# Point mutations in a minibinder against a bacterial acyl-CoA dehydrogenase/oxidase domain protein

The target is a bacterial acyl-CoA dehydrogenase/oxidase C-terminal domain-containing protein.

Target sequence: MVDGRNAANLVLKQVRVPEEAMLGREGSGFKPLDAALDIARIGVASEMLGSLQEVFQRIVGYLKQREQFGVQIGAFQALQHRAAEMYSEIELCKSAVLGALQCLDDPSATAKHRANMASLAKAKLSEVFERVSNEGIQMHGGIGMTDEFDIGFFLKRARVAQQFLGDASFHRDRYATLNDF

Starting binder sequence: QSEDEEIRKLFYRIKEKNKENLEFLAKFFGLSYDEDDENSVLGRTYRMVKRQVKKVKKMFKEN

Modelled complex:
Amino acid sequence: MVDGRNAANLVLKQVRVPEEAMLGREGSGFKPLDAALDIARIGVASEMLGSLQEVFQRIVGYLKQREQFGVQIGAFQALQHRAAEMYSEIELCKSAVLGALQCLDDPSATAKHRANMASLAKAKLSEVFERVSNEGIQMHGGIGMTDEFDIGFFLKRARVAQQFLGDASFHRDRYATLNDF
Amino acid sequence: QSEDEEIRKLFYRIKEKNKENLEFLAKFFGLSYDEDDENSVLGRTYRMVKRQVKKVKKMFKEN
């Protein structure tokens, strides 16, 4: 398994070709455009996964500092619970991106399967990246640490990435429509 | 027992928040959607959640 950076490079190469071809054609451009958009959506989701892991490392660093300085036990147990939830959601994000990348490499995958995996990955990553970034701000904001500004930057990036190529609501609706039976 | 309850609570939270995603992943990978099947998508999710809870607790015991 190559790392996620290599997979993102492959998707970007694929995206660059279809846009040019579609601009030169009439009447049949919707399906090639959909395929190019879905490849790009998987690429964006892969890039969001990288950013999500980066913001989460900052959160882990914060939690270690809180434990080192002897926080109250009840407040600390709540932080542990939130951290375990974030770890779990990030693992599901990894699984969604892996499934989408495997779908792109599978010659037997239909365009419908690729659309489903693209929407799954884009929706999941959009939701989790924004939520984890918000959790990081909430954890830092009550104590005035400089890391709050860095995590705020990631939240702005998450909101931009969420809007790009369809937001989470769009993609949840899209795959519900694709699987209406 | 407190840790087991914590794991179970988190698992059901993850399951509920990810119901459509997990159902689709089960269908895509040919896995069942049955909590009592250890090899189902839900059984695998439960073991994953258990690992994350233990990872967090270990992280803070090593100080």

All structures and outcomes here are computed predictions, and none is a laboratory measurement.

## The target surface around Ala84 and Lys124

Trial 1. Val53→Tyr, applied to the starting binder, yields predicted binding equivalent to that of the start, which serves as the reference. On the binder's second helix, Val53 only grazes target Ala84, and the tyrosine likewise just brushes Ala84 and His81. Binder Lys57 gains a hydrogen bond to target Gln80, without evident benefit. The mutation is not kept.

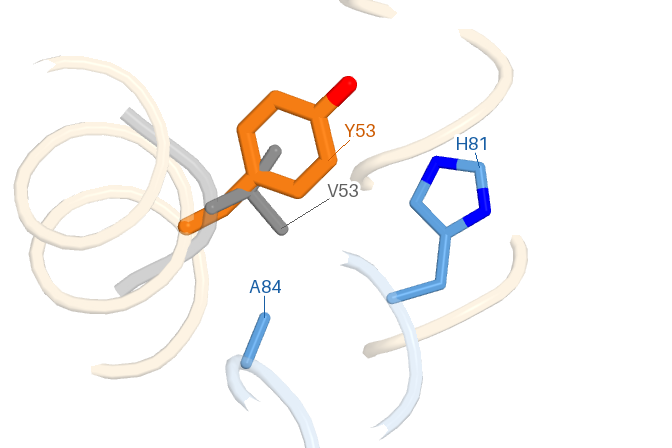
Val53→Tyr near target His81 and Ala84, with the old side chain in gray, the new one in orange and target residues in blue. Throughout, dashed lines are the polar contacts of just the one model drawn; the text counts only contacts that most of the models share.

Trial 2. With Asn21→Asp, binding is expected to increase relative to the reference. Asn21, on the binder's first helix, rests against target Leu120. Aspartate keeps that contact, packs against target Lys124, forms salt bridges with Lys124 and Arg172, and hydrogen-bonds to Tyr175. A negative charge on a side chain of similar size appears to suit this basic patch, despite the nearby target Glu127. This variant becomes the reference.

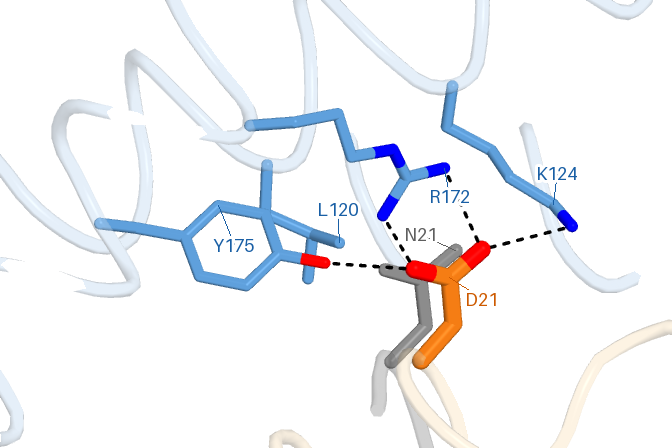
Asn21→Asp with target Leu120, Lys124, Arg172 and Tyr175.

Trial 3. Once Val49→Phe is made, the binder is predicted to grip the target far more loosely than the reference does. Val49, on the binder's second helix, makes only glancing contact with target Ser88. The variant cannot be placed reliably on the target, so its contacts are unknown, but there may be too little room for an aromatic ring. Valine stays.

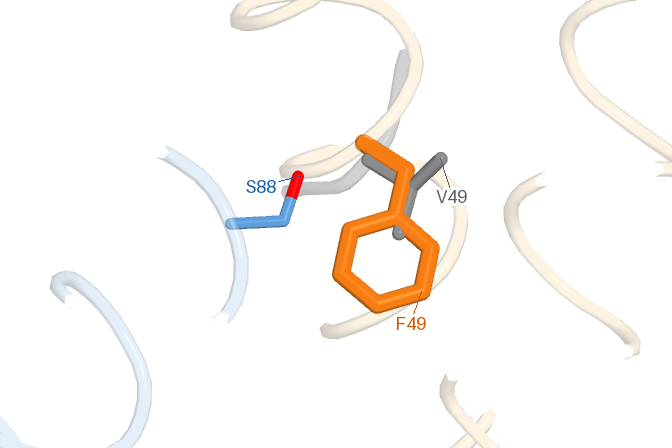
Val49→Phe beside target Ser88.

Trial 4. Under Leu10→Val, the modelled interaction is essentially undisturbed. Leu10, on the binder's first helix, lies against target Ala84 and Glu85, and valine keeps both while adding His81. Binder Glu6 gains a hydrogen bond to target Gln77 and binder Ile14 reaches target Glu85, whereas binder Phe28 leaves target Cys103. Either aliphatic side chain seems adequate, and the reference retains leucine.

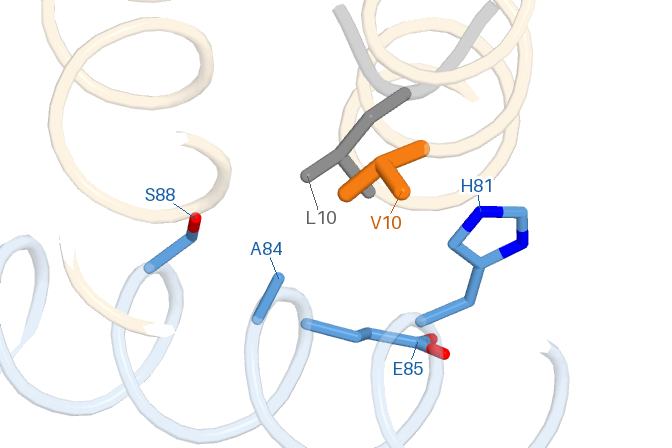
Leu10→Val with target His81, Ala84, Glu85 and Ser88.

Trial 5. Asn18→His, applied to the reference, yields a binder predicted to be looser. Asn18, on the binder's first helix, hydrogen-bonds to target Glu89 and Lys124 and touches Leu92. Histidine preserves these contacts and adds packing against Glu89 and Lys124. Binder Lys17 gains a salt bridge to target Glu89, while binder Ile14 loses contact with it. The contacts do not explain the decline, although the larger ring may fit less comfortably. Asparagine stays.

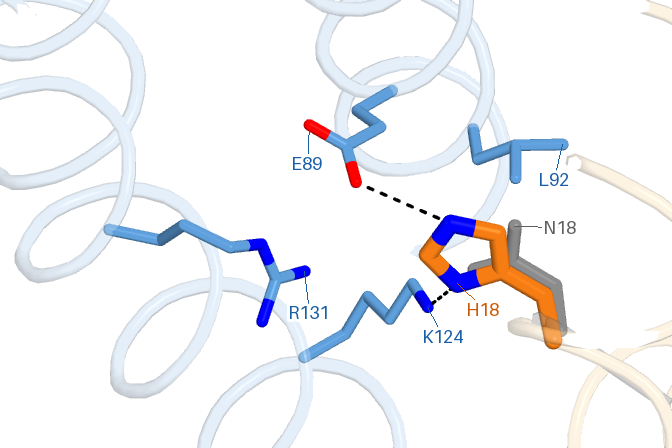
Asn18→His with target Glu89, Leu92, Lys124 and Arg131.

Trial 6. When Val53→Tyr is tried in the binder carrying Asp21, binding is expected to increase relative to the reference. The tyrosine again only brushes target His81 and Ala84, and binder Lys57 again hydrogen-bonds to target Gln80. This time, hydrogen bonds also form from binder Gln52 to the backbone of target Tyr87, and between the backbone of binder Met59 and target Lys64, while binder Arg13, Val56 and Met59 lose some packing. The benefit may be indirect, through the seating of the second helix, and the contrast with trial 1 suggests that it depends on the rest of the sequence. Tyr53 joins Asp21 in the reference.

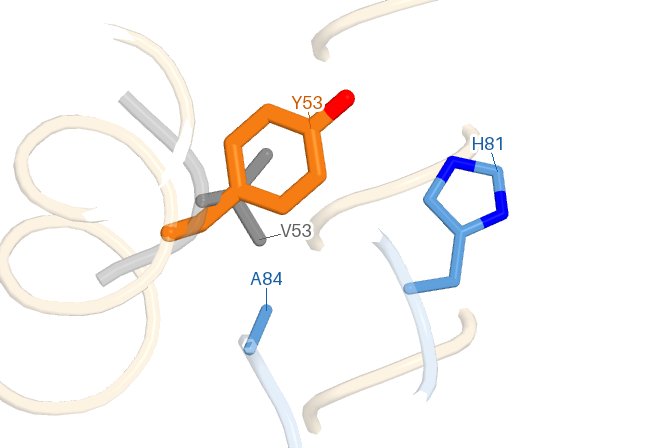
Val53→Tyr with target His81 and Ala84.

## The target surface around Gln80, Tyr87 and Leu120

Trial 7. Once Gln52→Trp is made, the binder is expected to hold the target much more loosely than the reference does. Gln52, on the binder's second helix, nestles against target Tyr87, Ser88 and Glu91 and hydrogen-bonds to the Tyr87 backbone. No dependable complex emerges for the variant. A bulky indole probably cannot reproduce the fit and hydrogen bonding of the slender amide, and the mutation is dropped.

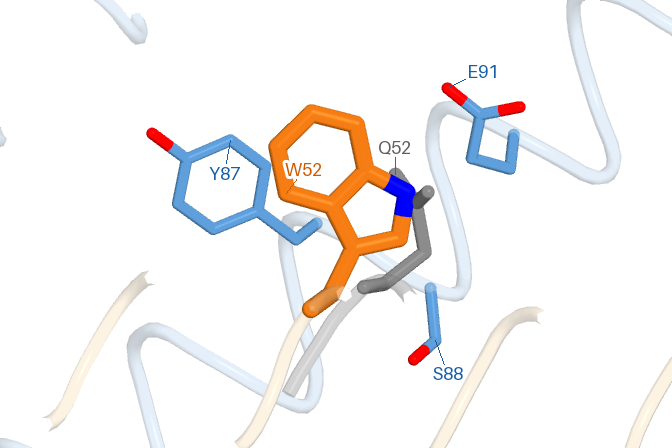
Gln52→Trp with target Tyr87, Ser88 and Glu91.

Trial 8. Owing to Phe60→Gly, the computed interaction is severely undermined. Near the end of the binder's second helix, Phe60 packs among target Val60, Leu63, Lys64, Phe76 and Gln80. Glycine merely skims target Glu67, Phe76 and Gln80, and binder Gln52 loses its hydrogen bond to target Tyr87. Uncovering this largely hydrophobic patch is the likely cost, and glycine may also loosen the helix. Phenylalanine is retained.

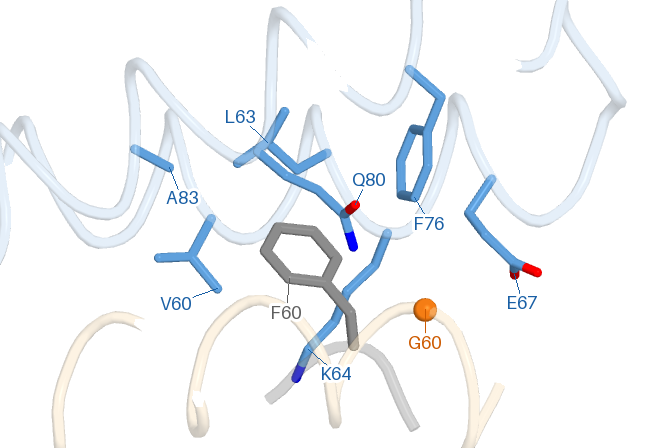
Phe60→Gly with target Val60, Leu63, Lys64, Glu67, Phe76, Gln80 and Ala83.

Trial 9. Asp21→Trp, introduced into the reference, yields weaker predicted binding. Tryptophan lies against target Ala96, Leu120 and Lys124 but gives up the salt bridges to Lys124 and Arg172 and the hydrogen bond to Tyr175. Binder Leu25 also loses contact with target Leu120. Added nonpolar surface apparently does not make up for the lost charge pairing, and aspartate stays.

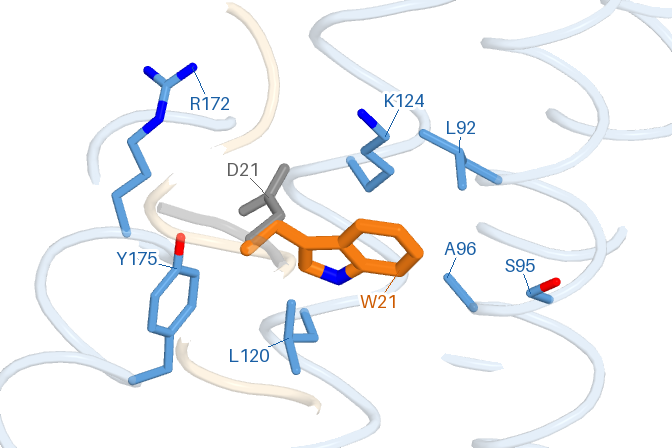
Asp21→Trp with target residues including Ala96, Leu120, Lys124, Arg172 and Tyr175.

Trial 10. For the Gln52→Pro variant, binding is expected to fall far below that of the reference. Its position on the target is too uncertain for contacts to be read. Proline cannot donate the hydrogen bond that glutamine makes to the backbone of target Tyr87, and it tends to disrupt helices. As with tryptophan, losing the glutamine's contacts may be central. The reference is unchanged.

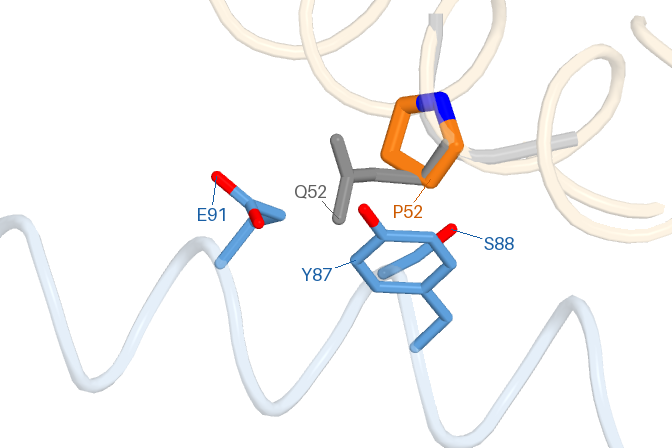
Gln52→Pro with target Tyr87, Ser88 and Glu91.

Trial 11. Once Lys57→His is made, the binder's predicted grip is looser than that of the reference. Lys57, on the binder's second helix, hydrogen-bonds to target Gln80, whereas histidine only leans against it. Binder Gln52 also loses its hydrogen bond to target Tyr87, although binder Asn63 now meets target Lys64. The shorter, stiffer histidine may lack the reach for the polar contact. Lysine is kept.

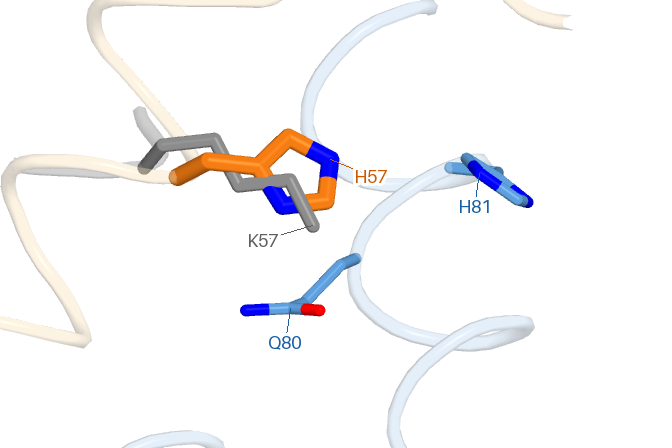
Lys57→His with target Gln80 and His81.

## The target surface along Ala84, Glu89 and Gly99

Trial 12. With Asn18→Glu, the modelled interaction is greatly weakened. In the reference, binder Asn18 touches target Leu92 and hydrogen-bonds to Lys124, while the variant finds no well-defined binding mode. Glutamate could in principle pair with that lysine, but it is longer than asparagine and would bring a negative charge near target Glu89. Either feature might interfere, and the mutation is set aside.

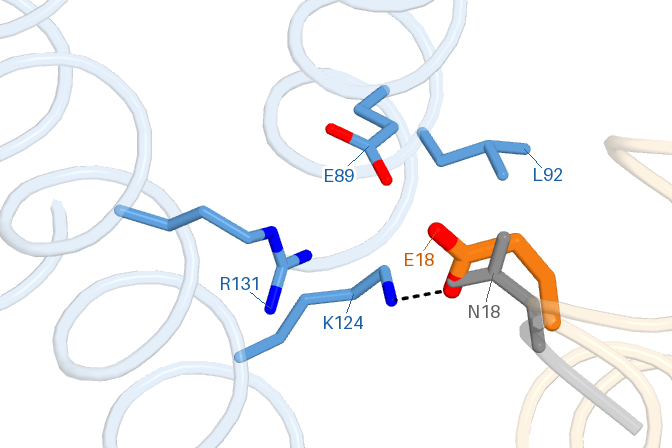
Asn18→Glu with target Glu89, Leu92, Lys124 and Arg131.

Trial 13. Val49→Leu, applied to the reference, yields a binder predicted to be far looser. Valine's faint contact with target Ser88 does not account for so large an effect, and the variant gives no trustworthy complex to inspect. Since leucine and phenylalanine behave alike, the position may have little spare room, whether against the target or within the binder. Valine remains.

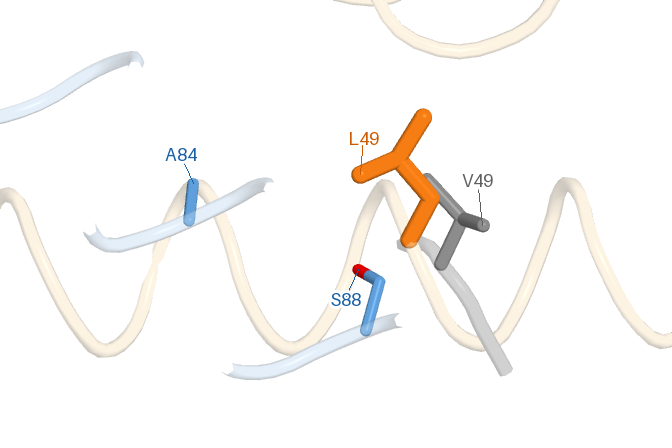
Val49→Leu with target Ala84 and Ser88.

Trial 14. In the Tyr53→Leu variant, binding is expected to decrease relative to the reference. Leucine packs directly against target Ala84, which the tyrosine only brushes. However, neighbouring binder Gln52 loses its hydrogen bond to target Tyr87 and its packing against Ser88 and Glu91. This is consistent with tyrosine helping through the placement of the helix, and it is retained.

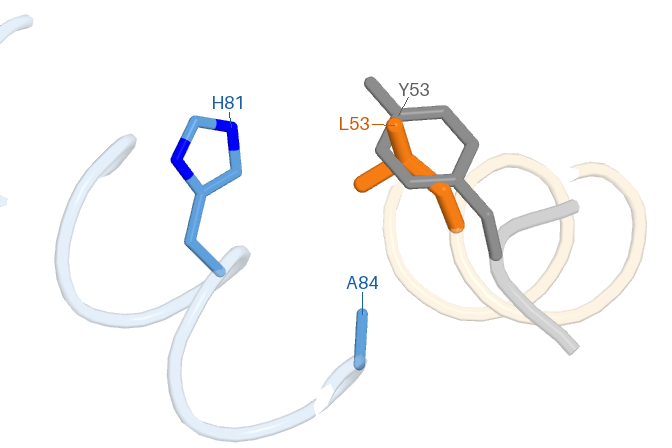
Tyr53→Leu with target His81 and Ala84.

Trial 15. Once Asn18→Gln is made, the binder is predicted to grip much more loosely than the reference does. Glutamine keeps the amide with which asparagine bonds to target Lys124 and adds only a methylene, yet no reliable bound arrangement results. Because neutral glutamine fares poorly, as glutamate does, side-chain length is a likelier explanation than charge alone. Asparagine stays.

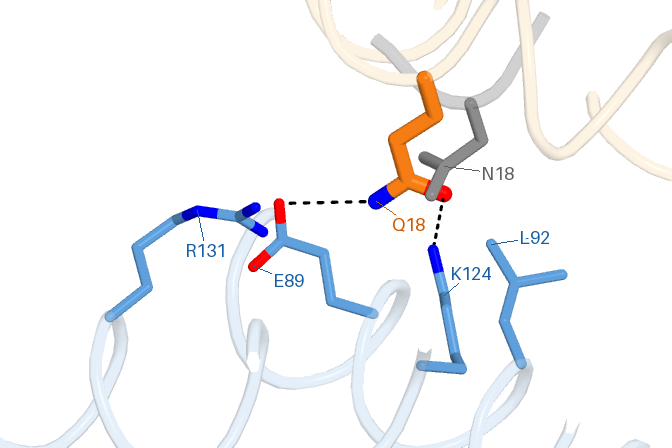
Asn18→Gln with target Glu89, Leu92, Lys124 and Arg131.

Trial 16. Owing to Phe29→Tyr, the computed interaction is strongly reinforced. Phe29, on the binder's first helix, has no consistent contact with the target, whereas tyrosine just reaches target Gly99 and Met117. Binder Asp21 stops packing against target Lys124 but keeps the salt bridge. These small changes do not explain so large a gain, although the hydroxyl might favor a slightly different placement of the ring or helix. This variant becomes the reference.

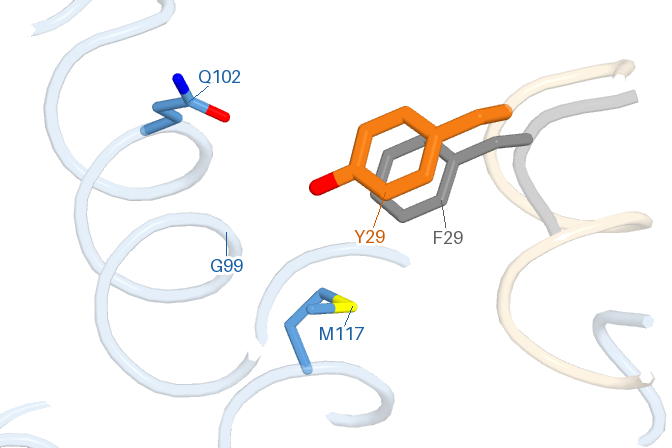
Phe29→Tyr with target Gly99, Gln102 and Met117.

## The interface as a whole

The best design carries Asn21→Asp, Phe29→Tyr and Val53→Tyr, and its predicted binding is far stronger than that of the start.

Final binder sequence: QSEDEEIRKLFYRIKEKNKEDLEFLAKFYGLSYDEDDENSVLGRTYRMVKRQYKKVKKMFKEN

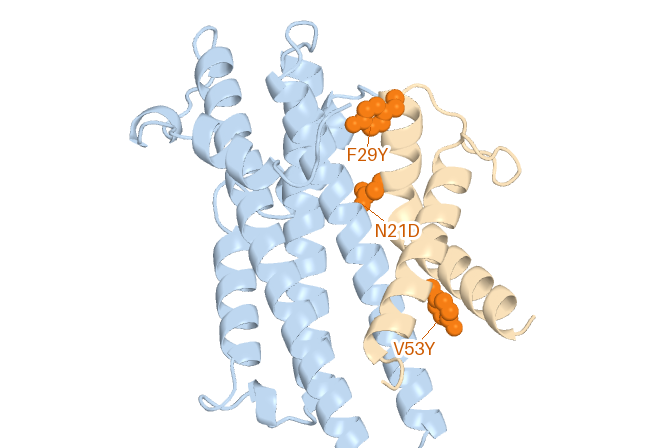
The final complex, with the target in pale blue, the binder in pale orange and the side chains that differ from the start as orange spheres.

On the binder's first helix, the predictions favor short polar side chains facing target Lys124. Position 21 does best as aspartate, which also reaches target Arg172 and Tyr175, and position 18 as asparagine, which also bonds to target Glu89. Tyrosine is strongly preferred to phenylalanine at position 29, for unclear reasons, while position 10 accepts leucine or valine. Binder Arg13 and Lys17 pair with target Glu85, and binder Phe24, Leu25 and Phe28 cover the surface around target Met117 and Leu120, although no trial tests these positions.

On the binder's second helix, the predictions favor phenylalanine at position 60 for the hydrophobic patch around target Leu63 and Phe76, glutamine at 52 for hydrogen bonding to the backbone of target Tyr87, and lysine at 57 to reach target Gln80. They also favor a compact valine at 49 and, with binder Asp21 present, tyrosine at 53, even though both make little direct contact.

The binder changes that the predictions disfavor are larger side chains at 18 or 49, tryptophan in place of the charge at 21, tryptophan or proline at 52, leucine at 53, histidine at 57 and removal of the side chain at 60.